User: The target is the tail protein from Deferrisoma camini: MPDFKELGDITVQPGDLTVPYTFGLPACSSAIANDGSIPYGTTISSVVVTAEKADGTVATGLVASSSVASNVVTVNLTYPSTGDGTYHLEFVCTLNTGAKIEFDFNRVKVRDR

The starting nanobody, numbered sequentially along its chain, is: QVQLVESGGGSVQAGGSLRLSCVASGDISSIRTMGWFRQAPGKEREGVAALNTRGGNTYYADSVKGRFTVSLDNAKNTVYLQMNSLKPEDTALYYCAATKLKLFGPIEPSLFAYWGQGTQVTVSA

Here is the predicted structure of the unmutated complex.
Amino acid sequence: MPDFKELGDITVQPGDLTVPYTFGLPACSSAIANDGSIPYGTTISSVVVTAEKADGTVATGLVASSSVASNVVTVNLTYPSTGDGTYHLEFVCTLNTGAKIEFDFNRVKVRDR
Amino acid sequence: QVQLVESGGGSVQAGGSLRLSCVASGDISSIRTMGWFRQAPGKEREGVAALNTRGGNTYYADSVKGRFTVSLDNAKNTVYLQMNSLKPEDTALYYCAATKLKLFGPIEPSLFAYWGQGTQVTVSA
Repeated sequence: MPDFKELGDITVQPGDLTVPYTFGLPACSSAIANDGSIPYGTTISSVVVTAEKADGTVATGLVASSSVASNVVTVNLTYPSTGDGTYHLEFVCTLNTGAKIEFDFNRVKVRDR
Repeated sequence: QVQLVESGGGSVQAGGSLRLSCVASGDISSIRTMGWFRQAPGKEREGVAALNTRGGNTYYADSVKGRFTVSLDNAKNTVYLQMNSLKPEDTALYYCAATKLKLFGPIEPSLFAYWGQGTQVTVSA
């Protein structure tokens, strides 16, 4: 599973059905999070995914739902009411240790036809 | 690789103040959280305070809230721990630590990739 920065651009167009995208956070081979991955043996117990446009305004409707299983975050994306533009996703993950970490994915392209 | 060098430790009487410094060098552009841990004799290393390097959240352990302040000087790549109203129970080896992860709330040693050698703080009654 690639880390978040290895994914290419995600494109959302008007009329698209809600589409699942998966964001894998591989367990690191070390007990220390020295490469930006979660530590070995650590699991994501929950995730909150939010979105904003690149200009910082709140995105409405882009993130339809999210879930996590086996350290894979699934985000269901649909065309947002805030329209075309580049969108940033923010993932706030709660680990099984109770610690909270954040990852960003800033390459969601929403465009008309 | 990131290097962290602490300074500012020493001995002080209860009620006194110290300011610890931690200078970061090397490949520091990817560091998102810096913080302070401490380890007293016979105890586990515990998180004391942390901040996100690009603004946002700060964290303080309950035992130090209101007495300790963590801050960052971006121009000098230096994180500080201002320790006021020191108590004998604050006696410990204090470590600076850094991670690429953006952390919220309590910090754990396993989430930090880079560590200083530690600076001793001794608070006498």

Advisor: The structures and binding outcomes here are all computational predictions, and none has been measured.

User: What does L to Y at position 111, in the binder's CDR3, do?

Advisor: L111 rests against target P39. With tyrosine, the candidate is predicted to bind more weakly, so the starting design stays. No reliable binding arrangement emerges, which leaves the cause unclear.

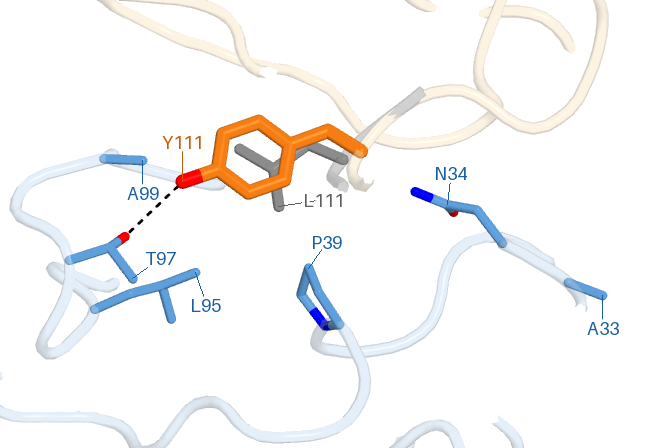
L to Y at 111 near target P39, T97 and A99, with the old side chain gray, the new one orange and target residues blue. Dashes in these pictures mark polar contacts in a single prediction; the description keeps to bonds found in a majority of the models.

User: What about R to K at position 32, in CDR1?

Advisor: R32 has no consistent contact with the target. The candidate is predicted to bind more tightly and becomes the current lead. Lysine keeps the positive charge but finds no stable partner either, and binder K100 loses its packing on target G36. The contacts don't explain the gain.

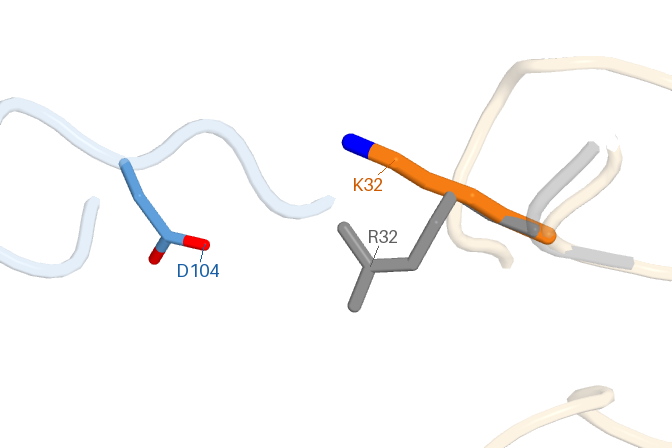
R to K at 32, shown with target D104.

User: Suppose CDR3 takes L to Y at position 101 and F to I at position 104.

Advisor: L101 lies against target A33, G36, S37, I101 and F103. F104 forms a backbone hydrogen bond with target K100 and packs on target E102. Predicted binding is tighter, and both substitutions enter the current lead.

The nanobody repositions, with Y101 against target I38, P39 and I101, a nonpolar patch that plausibly suits a broad ring. I104 keeps its predecessor's contacts. Binder K32 and K102 gain salt bridges to target D3 and D104, respectively, and binder K100 hydrogen-bonds to target N34, while binder E108 lets go of target T97. Neither substitution can take the credit alone.

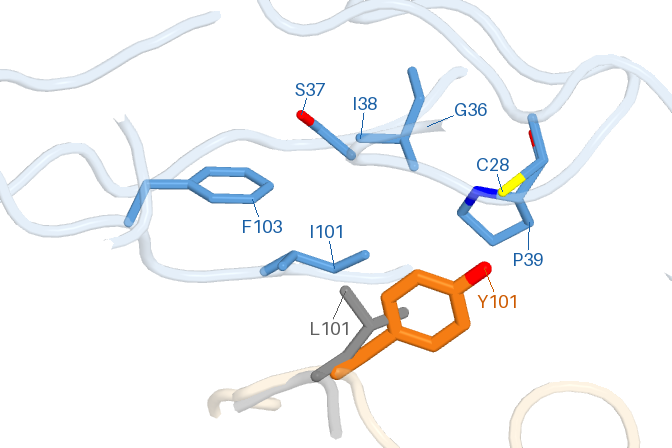
L to Y at 101, with target G36, S37, I38, P39, I101 and F103.

User: How about Y to P at position 101, K to Y at 102 and I to F at 104?

Advisor: Y101 covers the nonpolar patch, binder K102 forms salt bridges with target E102 and D104, and I104 bonds to the backbone of target K100. This candidate is predicted to bind far more weakly and is dropped. It has no dependable placement on the target. Losing both the ring at 101 and the charge at 102 may be responsible.

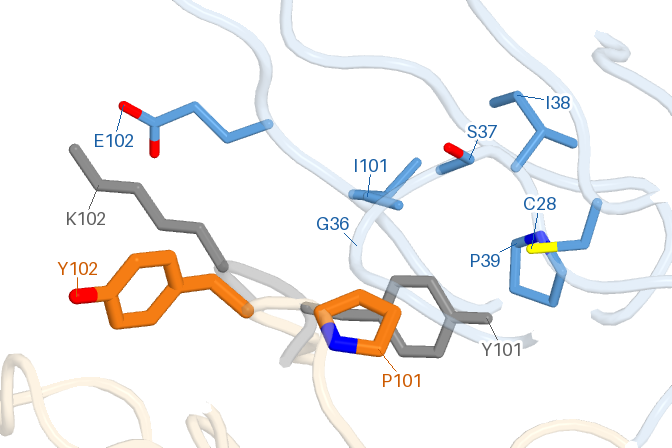
Y to P at 101 and K to Y at 102, near target I38, P39, I101 and E102.

User: And Y to M at position 101 alone?

Advisor: The tyrosine sits on target I38, P39 and I101. Methionine is predicted to bind much more weakly, so Y101 stays. M101 touches target G36, S37, I38 and I101 but misses P39. The binder shifts, losing its links from K32 to target D3 and from K100 to target N34. A flexible chain probably cannot brace the loop as a flat ring does.

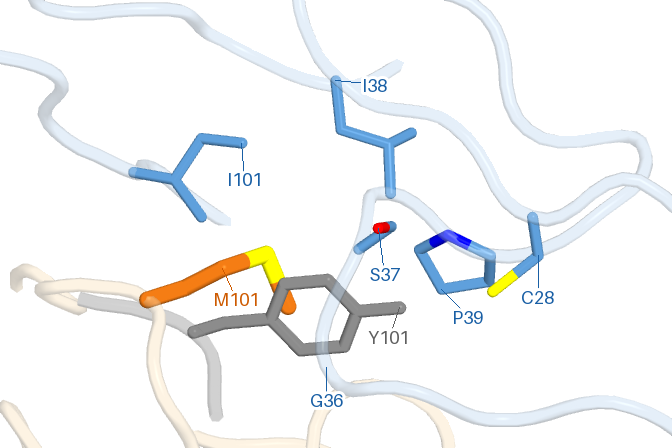
Y to M at 101, with target G36, S37, I38, P39 and I101.

User: What happens with K to T at position 32?

Advisor: Binder K32 now forms a salt bridge with target D3. Predicted binding is about the same, and the current lead keeps lysine. Threonine only grazes target M1, so the bridge appears dispensable, perhaps because water competes for exposed charges.

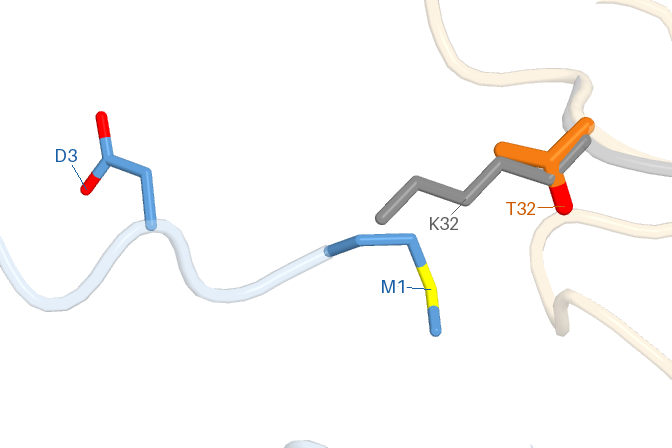
K to T at 32, beside target M1 and D3.

User: Take K to H at position 100, Y to I at 101 and L to Q at 103.

Advisor: Binder K100 packs against and hydrogen-bonds to target N34, Y101 lies on its patch, and L103 just brushes target K100 and I101. The combination is predicted to bind far more weakly and is set aside.

In a shifted arrangement, H100 bonds to the backbone of target N34, and Q103 remains marginal. The new isoleucine touches target G36 and I101, leaving I38 and P39, and the salt bridges to target D3 and D104 disappear. The missing ring is a plausible cause, though the three effects are mixed.

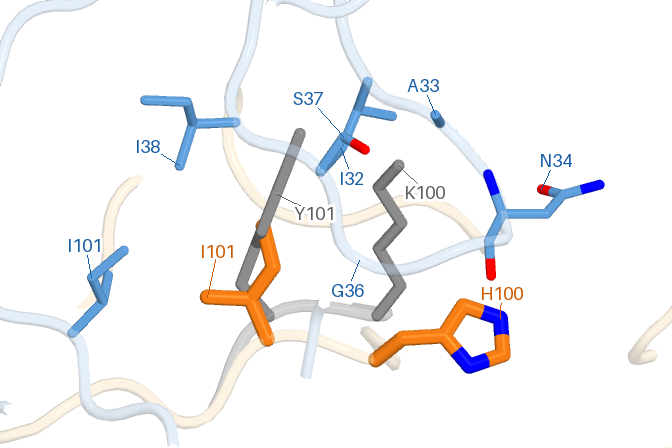
Y to I at 101 and K to H at 100, near target N34, G36, I38 and I101.

User: What does Y to I at position 101 do by itself?

Advisor: It replaces the ring spanning target I38, P39 and I101. Predicted binding is again far weaker, and the current lead is unchanged. Isoleucine reaches only target G36 and I101, and the displaced binder loses its salt bridges to target D3 and D104 and its hydrogen bond to N34. This substitution suffices for a large loss, suggesting that shape and reach matter beyond being nonpolar.

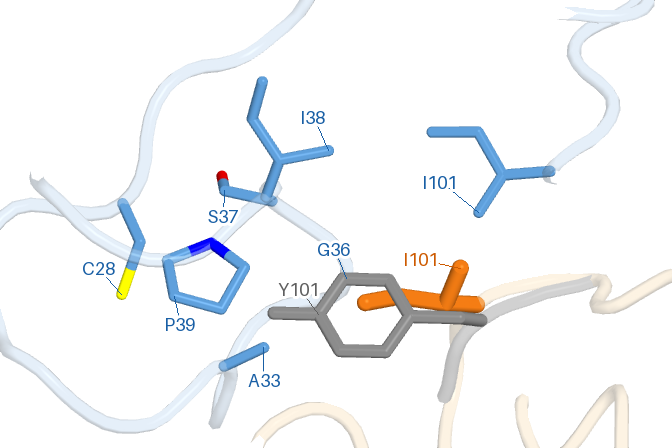
Y to I at 101, with target G36, I38, P39 and I101.

User: How do Y to L at position 101, L to Y at 103 and L to M at 111 fare together?

Advisor: In the current lead, Y101 covers target I38, P39 and I101, L103 is at the interface's fringe, and L111 packs on target A99. The candidate is predicted to bind more weakly and is not kept.

The binder moves, with L101 touching target G36 and I101, Y103 resting on target A99 and I101, and M111 meeting target P39. The added packing may only partly compensate for the ring lost at 101.

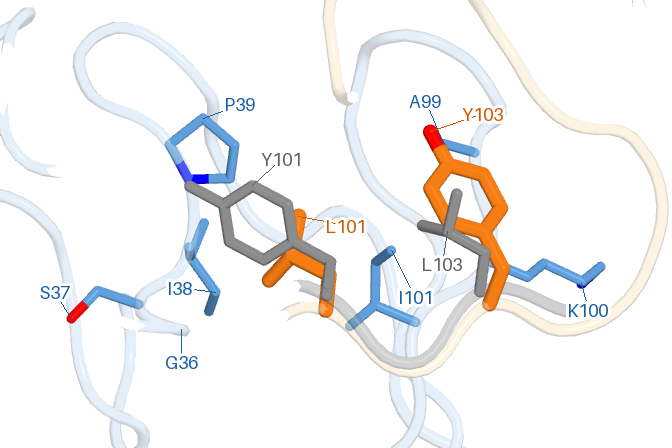
Y to L at 101 and L to Y at 103, near target G36, P39, A99 and I101.

User: What about K to W at position 100, Y to E at 101 and L to F at 103?

Advisor: Binder K100 engages target N34, Y101 occupies the nonpolar patch, and L103 makes only glancing contact. Binding is predicted to be much weaker, so none is carried forward. No trustworthy complex is modelled. Burying glutamate's charge against nonpolar residues would be costly, and tryptophan may crowd target N34, but both explanations are conjecture.

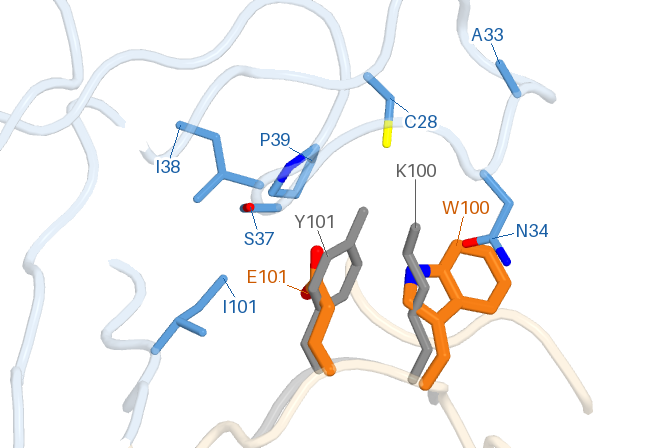
K to W at 100 and Y to E at 101, laid onto the earlier design's pose near target N34, I38, P39 and I101.

User: And Y to F at position 101?

Advisor: This removes just the hydroxyl from the side chain on target I38, P39 and I101. The candidate is predicted to bind more weakly, though the drop is smaller than with methionine or isoleucine, and tyrosine stays. F101 retains all three contacts and adds target S37, without the binder moving. The ring therefore seems to maintain the arrangement. No hydrogen bond is seen for the hydroxyl, so its advantage is unexplained.

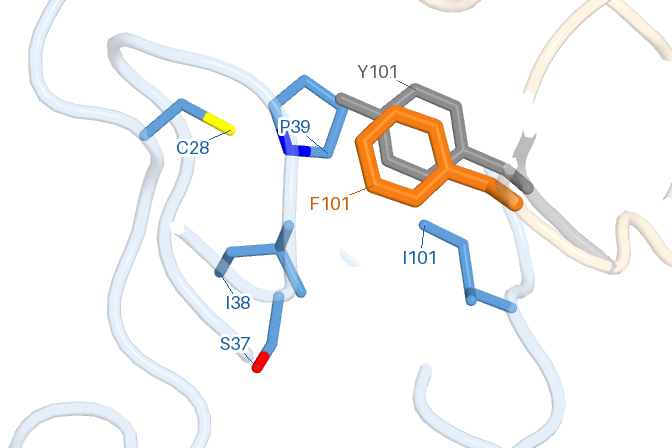
Y to F at 101, with target S37, I38, P39 and I101.

User: What of Y to P at position 101 on its own?

Advisor: Y101 bridges target I38, P39 and I101. With proline, the nanobody is predicted to bind far more weakly, and the current lead stands. P101 scarcely reaches target G36 and S37, and the binder shifts, giving up its links to target D3, N34 and D104. Proline is probably too short for the patch and may also bend the loop unfavorably.

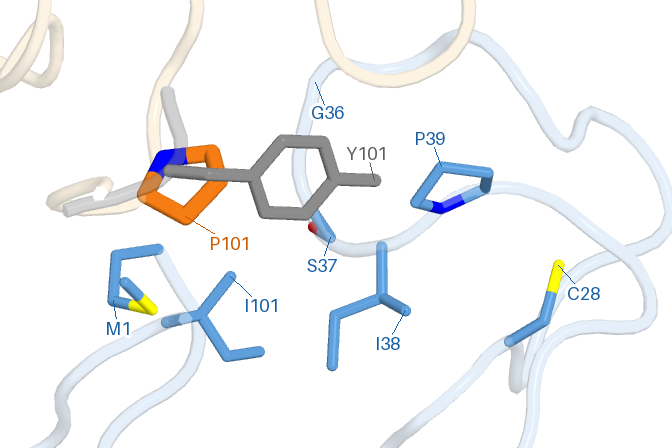
Y to P at 101, near target G36, S37, I38, P39 and I101.

User: And K to Y at position 102 alone?

Advisor: Binder K102 packs on target E102, bonds to its backbone, and forms salt bridges with both E102 and D104. Weaker binding is predicted, so lysine remains. Y102 preserves the backbone bond and packing but cannot form either bridge. Binder R54 picks up target D104, while binder K32 loses target D3. The acidic pair apparently prefers a positive charge at 102.

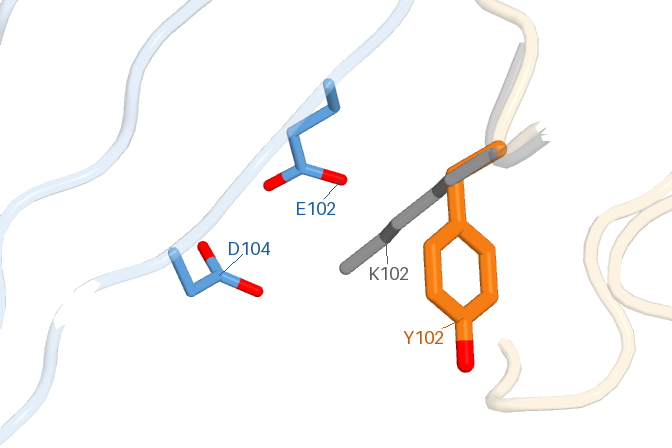
K to Y at 102, beside target E102 and D104.

User: Consider S to E at position 110, L to Y at 111 and Y to H at 114.

Advisor: Binder S110 and Y114 have no lasting target contacts in the current lead, and L111 packs on target A99. This candidate is predicted to bind more tightly and becomes the current lead, with all three substitutions.

Y111 packs on target P39 and A99 and hydrogen-bonds to T97, while E110 and H114 stay unengaged. Tyrosine's ring and polar tip could explain the gain, although its effect isn't isolated. The same substitution weakened the starting design's predicted binding, so its value probably depends on the surrounding loop.

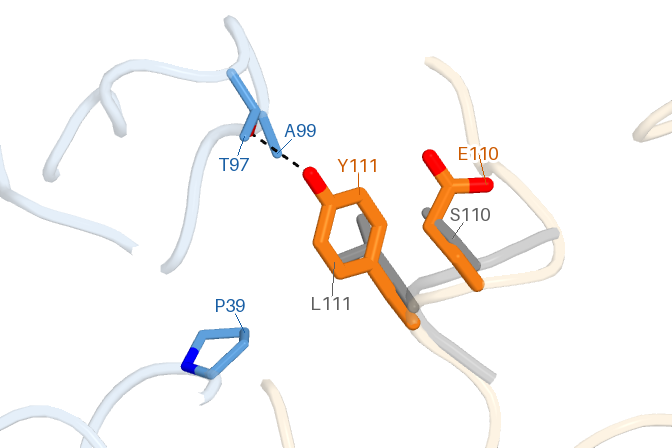
L to Y at 111 and S to E at 110, with target P39, T97 and A99.

User: What follows from S to Y at position 29, Y to M at 101 and K to Y at 102?

Advisor: S29, in CDR1, lightly touches target M1. Y101 holds the nonpolar patch, and binder K102 pairs with target E102 and D104. The prediction is for far weaker binding, and the candidate is discarded. It settles into no convincing arrangement. The substitutions at 101 and 102 each lowered predicted binding alone, so they probably account for this, leaving the effect of Y29 unknown.

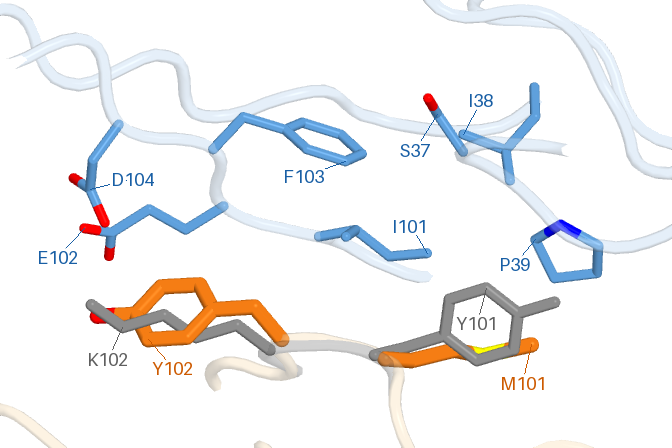
Y to M at 101 and K to Y at 102, laid onto the earlier design's pose near target I38, P39, I101, E102 and D104.

User: How does K to R at position 102 compare?

Advisor: The lysine bridges target E102 and D104 and shares a backbone bond with E102. Arginine is predicted to bind more weakly, so lysine is retained. R102 keeps the backbone bond and adds another hydrogen bond to that target backbone, but its salt bridges go to target D3 and D104. Both replacements at this position lose the bridge to target E102, suggesting that where the charge sits matters too.

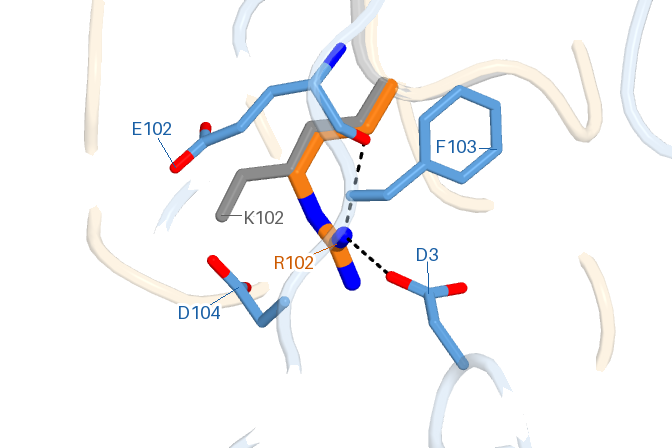
K to R at 102, with target D3, E102 and D104.

User: Which design comes out best overall?

Advisor: It carries K32, Y101, I104, E110, Y111 and H114, and is predicted to bind far more tightly than the starting nanobody.

Its sequence is: QVQLVESGGGSVQAGGSLRLSCVASGDISSIKTMGWFRQAPGKEREGVAALNTRGGNTYYADSVKGRFTVSLDNAKNTVYLQMNSLKPEDTALYYCAATKYKLIGPIEPEYFAHWGQGTQVTVSA

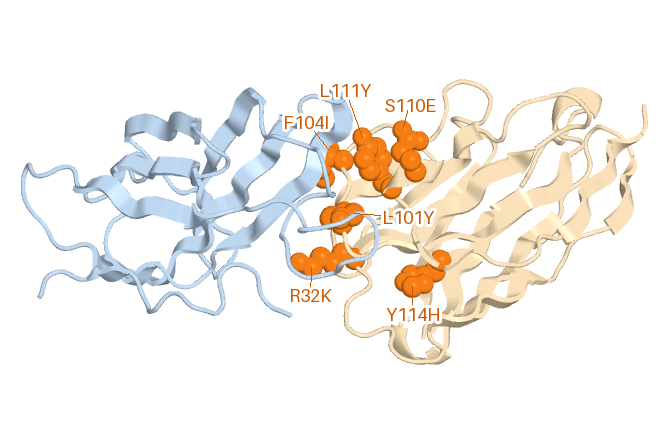
The whole final complex, with the target pale blue, the binder pale orange and side chains that differ from the start as orange spheres.

User: What does this target want from a binder?

Advisor: The predictions favor an interface carried by CDR3. Binder position 101 needs an aromatic ring, preferably tyrosine, on target I38, P39 and I101. Position 102 prefers lysine, reaching both target E102 and D104. The backbones of binder 102 and 104 pair with the target strand at E102 and K100, respectively.

In this loop, tyrosine suits position 111, against target P39, A99 and T97. Binder K100 hydrogen-bonds to target N34 and G36, and L103 packs on target I101, though neither position was varied alone. Position 32 accepts lysine or threonine.

The predictions argue against methionine, isoleucine or proline at 101, and against trading the lysine at 102 for tyrosine or arginine.